# Editing a minibinder against a bacterial PqqD family protein

Target, a bacterial PqqD family protein: MTRPRYVARSTAIAARALGEETMVMSATNSMLFTLDEIASVIWESADGVTPLEQIVADKICTQYDVTLDVALQDAEALVKGLAEHGILLLSDEPLAFSGRSHKETP

Starting minibinder: NEFIQIINEILNKILKKMEDKLKGELEKLKSKDLSEDTILEYLEKMFDYYVKIYKAIKKIIKKLKKQ

This is the structural model for those sequences.
């Protein structure tokens, strides 16, 4: 897939919000990640049914002085990296499950 | 400021040791014949504990830097 259209959170993880950041632990590879502010926005928006381009336009380009093309290119690299580590699921079609862990706690 | 830097280093070392223990405990669970759901249930509990301590330590570090 050259450009993923949809992103969802993996179910093989544990995640906690830390202010503007998010900590995520992958059960698959036993790795701990800290998602910065922008990555956290994408993480929180990753419902599997909202196109990545729409997430970037609505949530990133409204907060930062950046063109959609530049922001989308960066977001695509980010989500591909997180998917390689088992943190996100990528698809060129909508992912029709709830995408949120039932164990999400504050 | 030298004192603050030393405390910051100690606290980050503690966080690193806790992270390494979390990874080690997860690897032990994965080496057992347990279902993915069971492994995730234990991970949720261990990660919750780690994150609570992480937040407490980061709050201390932030408070020290404001002094």
């Amino acid at each position: 897939m050259t450009r993923p259209r949809y992103v969802a959170r993996s179910t093989a993880i544990a995640a906690r919000a830390l202010g503007e950041e998010t900590m995520v632990m992958s059960a698959t590879n036993s790795m701990l990640f800290t998602l910065d502010e922008i990555a956290s926005v994408i993480w929180e928006s990753a419902d599997g049914v909202t196109p990545l381009e729409q997430i970037v336009a609505d949530k990133i380009c409204t907060q930062y002085d950046v063109t959609l093309d530049v922001a989308l290119q960066d977001a695509e690299a980010l989500v591909k990296g997180l998917a390689e580590h088992g943190i996100l699921l990528l698809s060129d079609e909508p992912l029709a499950f709830s995408g949120r862990s039932h164990k999400e706690t504050p | 400021n030298e004192f603050i830097q030393i405390i910051n280093e100690i606290l980050n070392k503690i966080l690193k040791k806790m992270e390494d223990k979390l990874k080690g405990e997860l690897e032990k669970l994965k080496s057992k014949d347990l279902s993915e759901d069971t492994i995730l249930e234990y991970l949720e509990k261990m990660f919750d504990y780690y994150v609570k301590i992480y937040k407490a330590i980061k709050k201390i570090i932030k408070k020290l830097k404001k002094q």

All structures and outcomes described here were predicted by computation, and none was measured in an experiment.

## E41D/E44K/F47L

The first candidate edited the binder's second helix. E41 had no lasting target contact. E44 touched target A14 and held target R16 through a salt bridge and a backbone hydrogen bond. F47 lay across target A14, A15, R16, M23, V24, M25 and L32.

Compared with the starting design, this candidate ranked far lower for predicted binding. D41 stayed clear of the target, K44 only grazed A14, and L47 no longer reached V24 or L32. A positive charge beside the arginine and a smaller side chain on the strands could both have hurt.

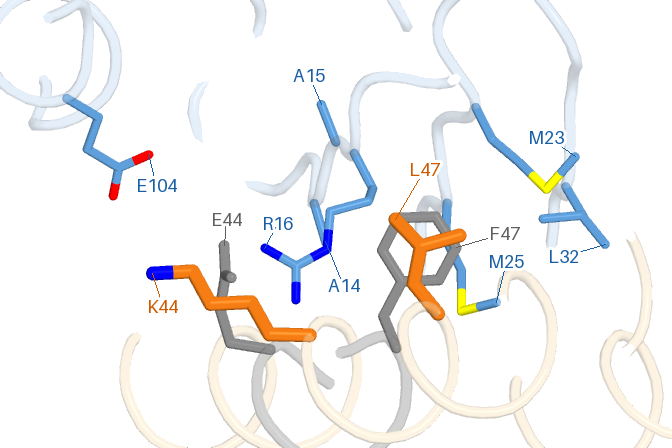
Close-up of F47L and E44K with target A14, R16, M23, M25 and L32, showing old side chains in gray, new ones in orange and target residues in blue. These views use one predicted model apiece and draw its polar contacts as dashes; a bond that most other predictions lack is treated as absent in the text.

## E19A/E44A/Y50D

Binder E19, in the first helix, rested on target L32. In the second helix, E44 paired with target R16, and Y50 covered target M23 and L32.

Predicted binding fell far below that of the starting design, and no reliable bound arrangement emerged. Alanine cannot form a salt bridge, and aspartate is a poor partner for methionine and leucine, but the effects could not be separated.

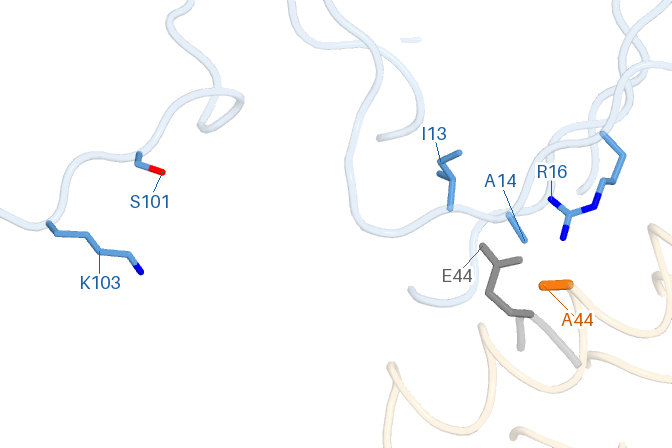
Close-up of E44A with target I13, A14 and R16.

## L40N/E44Q/D48L

Along the binder's second helix, L40 touched target A12, while E44 and D48 each formed a salt bridge with target R16.

Relative to the starting design, these edits greatly weakened the predicted association. N40 only brushed target T11, A12 and A27. Q44 touched A14 and hydrogen-bonded to the I13 backbone, and L48 leaned on R16. Losing both acidic partners of the arginine was a plausible cause, though N40 may have contributed.

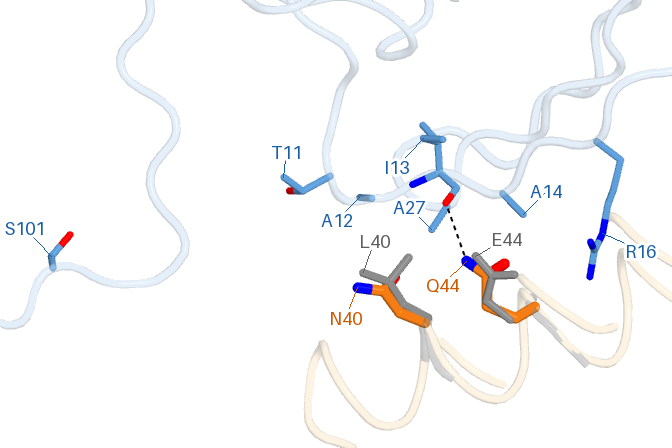
Close-up of E44Q and L40N with target T11, A12, I13, A14, R16 and A27.

## K23R/D48S/Y50N

Binder K23, in the first helix, lightly touched target M25, S30, M31 and L32. D48 paired with target R16, and Y50 lay against target M23 and L32.

With these edits, predicted binding weakened sharply, and the binder could not be placed with confidence. K23R conserved charge, so the loss of an acid and an aromatic ring seemed the likelier explanation.

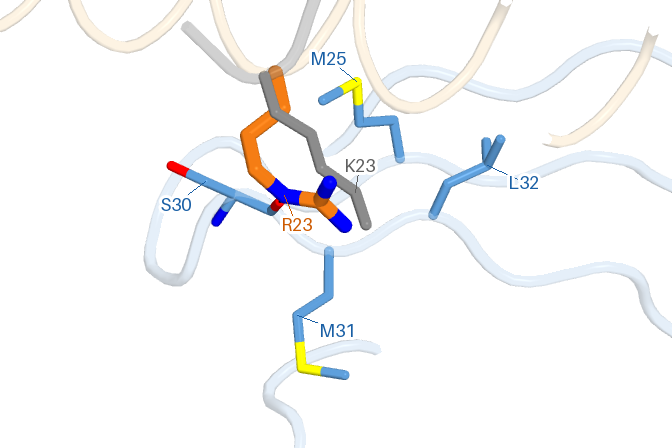
Close-up of K23R with target M25, S30, M31 and L32.

## L43V

Binder L43, in the second helix, sat among target A14, M25 and A27.

Against the starting design, still the best so far, the L43V candidate ranked lower for predicted binding. Valine kept M25 and A27 but lost A14, and binder K30 lost its hydrogen bond to the target A27 backbone. The shorter side chain probably left this nonpolar patch underfilled.

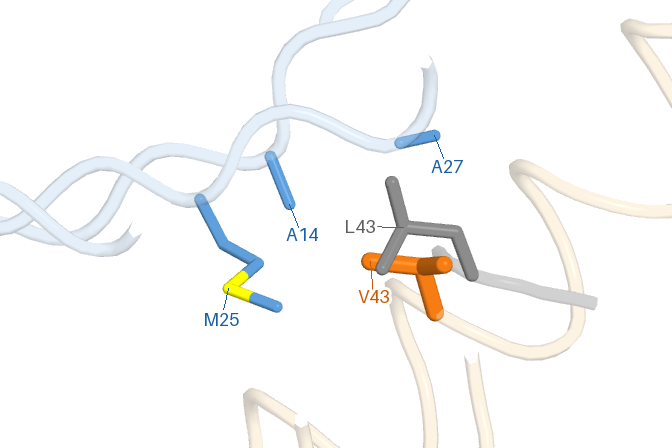
Close-up of L43V with target A14, M25 and A27.

## L40T

Binder L40 rested on A12, in a target loop.

L40T raised predicted binding above that of the starting design and was carried forward. Threonine still touched A12, binder E36 now reached it too, and binder K23 settled against target M25. The smaller residue may have let the helices seat better. Binder K30 again lost its bond to the target A27 backbone, so that loss alone did not decide an outcome.

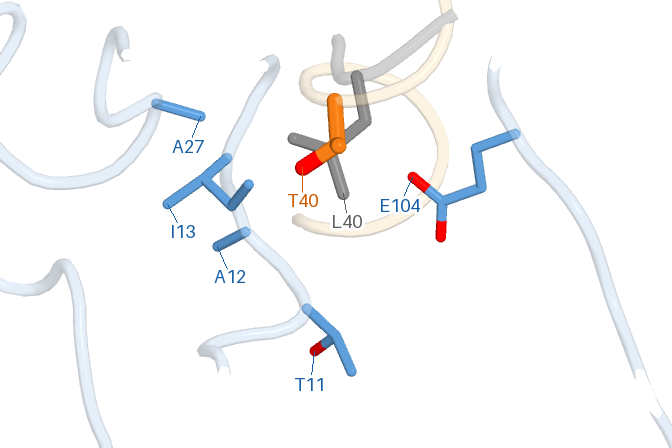
Close-up of L40T with target T11, A12, I13 and A27.

## L43W/E44N

In the L40T design, binder L43 contacted target A14, M25 and A27, and binder E44 touched target A14 and paired with R16.

Relative to the best design so far, L43W/E44N severely weakened the predicted association, leaving no dependable model of the complex. Tryptophan was probably too bulky for the space leucine filled, although asparagine also removed a charge beside R16.

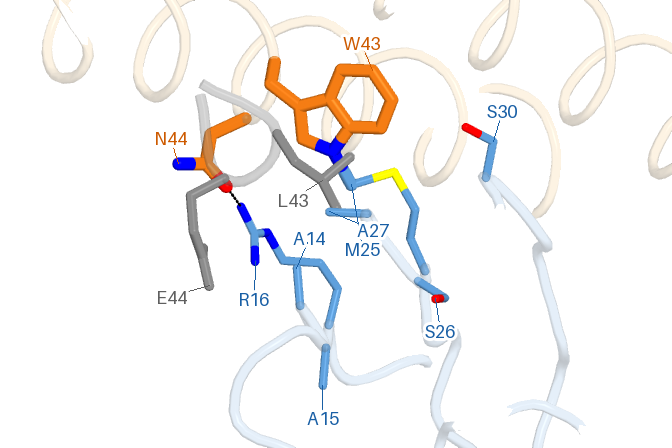
Close-up of L43W and E44N with target A14, R16, M25 and A27.

## E19K/Y50G/Y54W

Binder E19 touched target L32, Y50 covered target M23 and L32, and Y54, a helical turn further on, met target L18 and M23.

With these edits, predicted binding weakened greatly, and the binder's position became uncertain. Glycine removed the side chain at position 50 and tends to destabilize helices. The charge reversal at 19 and the larger ring at 54 could also have mattered.

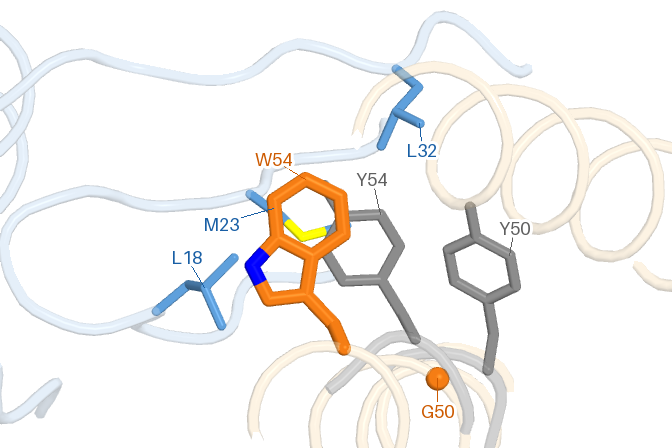
Close-up of Y54W and Y50G with target L18, M23 and L32.

## E44Q

This candidate changed only binder E44, which lay against target A14 and formed a salt bridge with target R16.

It ranked about level with the best design so far for predicted binding and was not kept. Glutamine retained the A14 contact and hydrogen-bonded to R16 and the target's I13 backbone. These bonds apparently made up for the salt bridge, with binder D48 still there to supply a negative charge. In hindsight, L40N or D48L probably had a part in the earlier L40N/E44Q/D48L result.

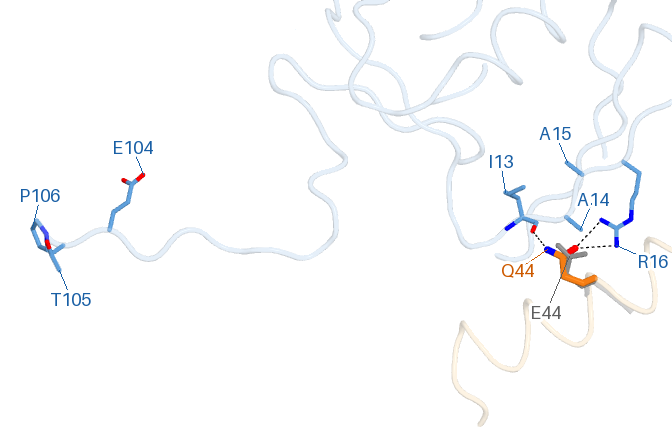
Close-up of E44Q with target I13, A14, A15 and R16.

## L15I/E36M

Binder L15, in the first helix, made no persistent contact with the target. E36, near the start of the second helix, touched target A12 and hydrogen-bonded to target T28.

Predicted binding rose above that of the best design so far, and both edits were kept. M36 gave up the T28 bond and lay against A12 and A27, while I15 stayed out of contact. Binder K30 regained its bond to the target A27 backbone, and V51 reached target M23. Methionine plausibly suited the two loop alanines better than an acid did, but I15 could have helped through the binder's own packing.

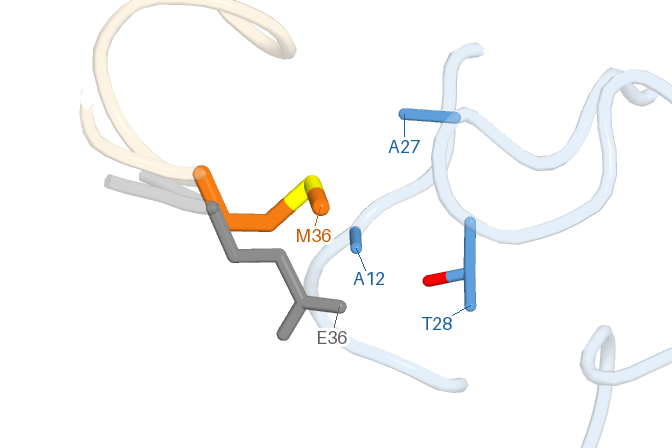
Close-up of E36M with target A12, A27 and T28.

## L26V/V51I

Binder L26, in the first helix, touched target A27 and S30. V51, in the second, touched target R16 and M23.

Relative to the best design so far, L26V/V51I weakened the predicted association. Both positions kept their partners, with V26 adding target M25 and I51 adding target L18. However, binder K30 lost its bond to the target A27 backbone, and D48 lay less closely against R16. The contacts gave no clear explanation; valine's weaker preference for helices was one possibility.

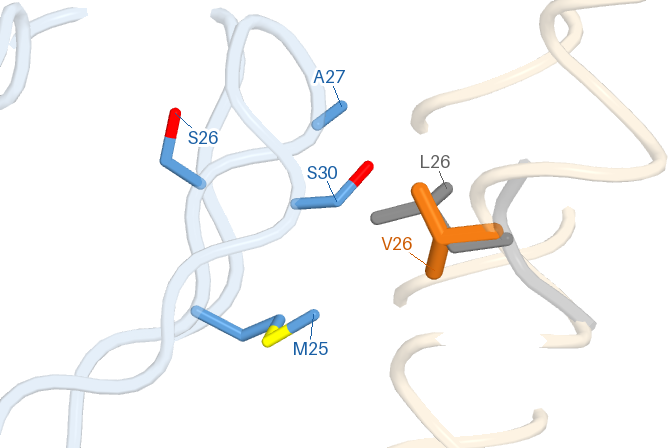
Close-up of L26V with target M25, S26, A27 and S30.

## L43E/E44Q

Binder L43 filled the space by target A14, M25 and A27, next to the salt bridge between binder E44 and target R16.

With L43E/E44Q, predicted binding weakened steeply, and no trustworthy placement was found. Because E44Q alone had been neutral on a similar design, L43E was the likely cause. Burying a carboxylate among alanines and a methionine strips it of water without offering it a partner.

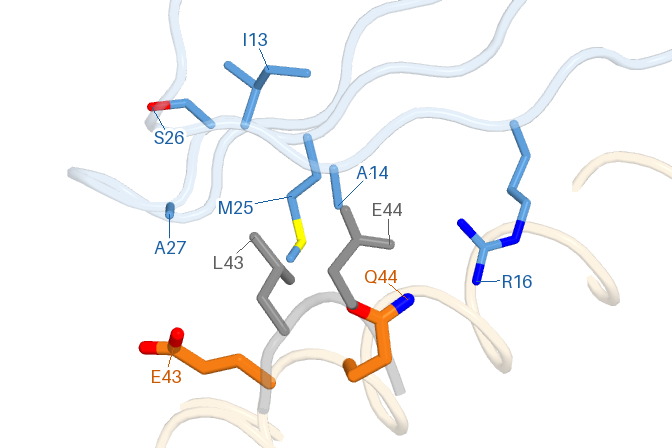
Close-up of L43E and E44Q with target A14, R16, M25 and A27.

## E2S/E44D/Y54V

Binder E2, at the start of the first helix, had no regular target contact. E44 met target A14 and R16, and Y54 lay on target L18 and M23.

Compared with the best design so far, this candidate ranked higher for predicted binding, and all three edits were carried forward. D44 left A14 but kept the salt bridge and added a backbone hydrogen bond with R16. V54 only skimmed L18 and M23, binder K58 came to rest on L18, and S2 stayed off the target. The shorter acid may have fitted R16 better, though no edit was tested alone.

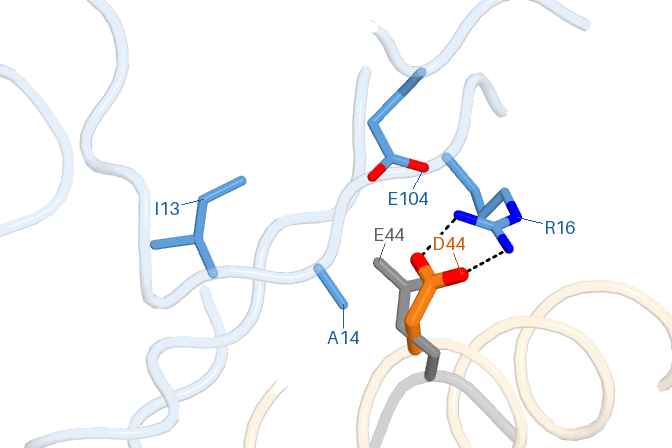
Close-up of E44D with target I13, A14 and R16.

## Y50T

Binder Y50 spanned the nonpolar side chains of target M23 and L32.

Y50T lowered predicted binding relative to the best design so far. Threonine made no lasting target contact. Smaller shifts followed, including a new hydrogen bond from binder E19 to the target L32 backbone and the loss of the one from binder E27 to target S30. Threonine was probably too short to replace the ring, consistent with the earlier candidates carrying aspartate, asparagine or glycine here.

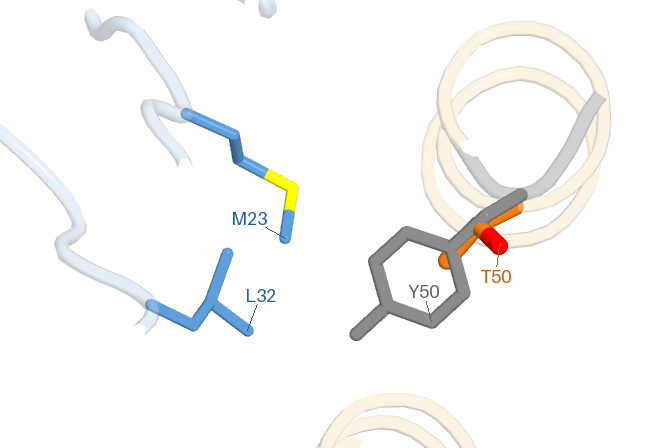
Close-up of Y50T with target M23 and L32.

## L26A

Binder L26 lay against target A27 and S30, one helical turn from binder K30.

Relative to the best design so far, L26A weakened the predicted association. Alanine made only glancing contact with target M25 and S30, and K30 lost its hydrogen bonds to S30 and the A27 backbone. Since alanine favors helices, the likelier cause was lost side-chain volume, which may also have mattered with valine.

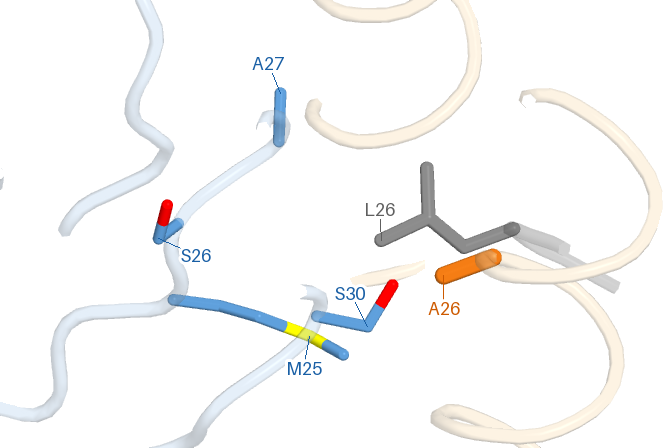
Close-up of L26A with target M25, S26, A27 and S30.

## L26F/D37G/D44E

Binder L26 touched target A27 and S30, and D37, early in the second helix, had no stable target contact. D44 held target R16 by a salt bridge and a backbone hydrogen bond.

With these edits, predicted binding weakened drastically. F26 touched target M25, A27 and S30, and G37 made no contact. E44 regained target A14 and kept the salt bridge but lacked the backbone bond. Binder K23, K30 and T40 lost their contacts with target M25, A27 and A12, respectively. The ring may have wedged the binder away, or glycine may have loosened the helix. Glutamate had served at 44 before, so it seemed unlikely to explain the whole drop.

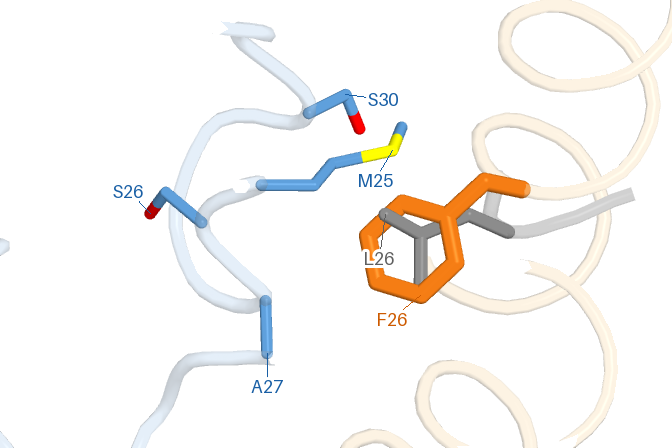
Close-up of L26F with target M25, S26, A27 and S30.

## A56I

Binder A56, in the second helix, had no sustained contact with the target.

The A56I candidate ranked about equal to the best design so far for predicted binding and was not kept. Isoleucine made no lasting contact either, which probably explained the lack of effect.

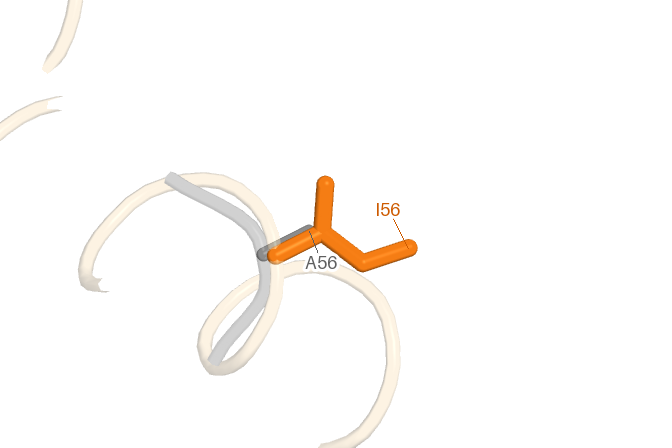
Close-up of A56I, with no target residue near enough to be drawn.

## The resulting design

The best design overall carried E2S/L15I/E36M/L40T/E44D/Y54V. Its predicted binding was far better than that of the starting design, and its interface was modelled with confidence.

Final sequence: NSFIQIINEILNKIIKKMEDKLKGELEKLKSKDLSMDTITEYLDKMFDYYVKIVKAIKKIIKKLKKQ

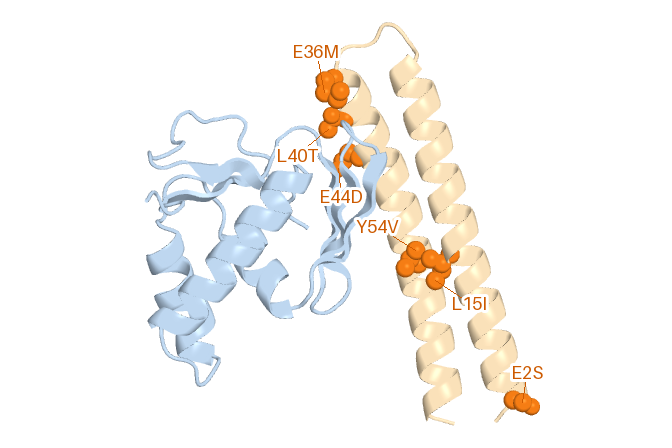
The whole final complex, with the target in pale blue, the binder in pale orange and the side chains that differ from the start as orange spheres.

## What the predictions favored against this target

The predictions favored a nonpolar center laid across the target's strands. Binder F47 had the broadest reach, from target A14 to M25 and L32, though it was never edited alone. Single edits supported leucine at binder 43, by target A14, M25 and A27, and the tyrosine ring at 50, over target M23 and L32. Leucine also did best at 26, beside target A27 and S30.

Target R16 was best served by acids at binder 44 and 48, although glutamine could stand in for glutamate at 44. At the target's loops, the predictions favored threonine at binder 40 and, as part of a pair of edits, methionine at 36. Binder E27 and K30 supplied hydrogen bonds to target S30, with K30 also reaching the A27 and T28 backbone. Near target L18, a large ring at binder 54 appeared dispensable.

The changes to avoid were shrinking binder 26, 43 or 50, or putting a charge at 43. Candidates with extra bulk at 26 or 43, lysine at 44 or no acid at 48 also had much weaker predicted binding, though each carried other edits that may have shared the cost.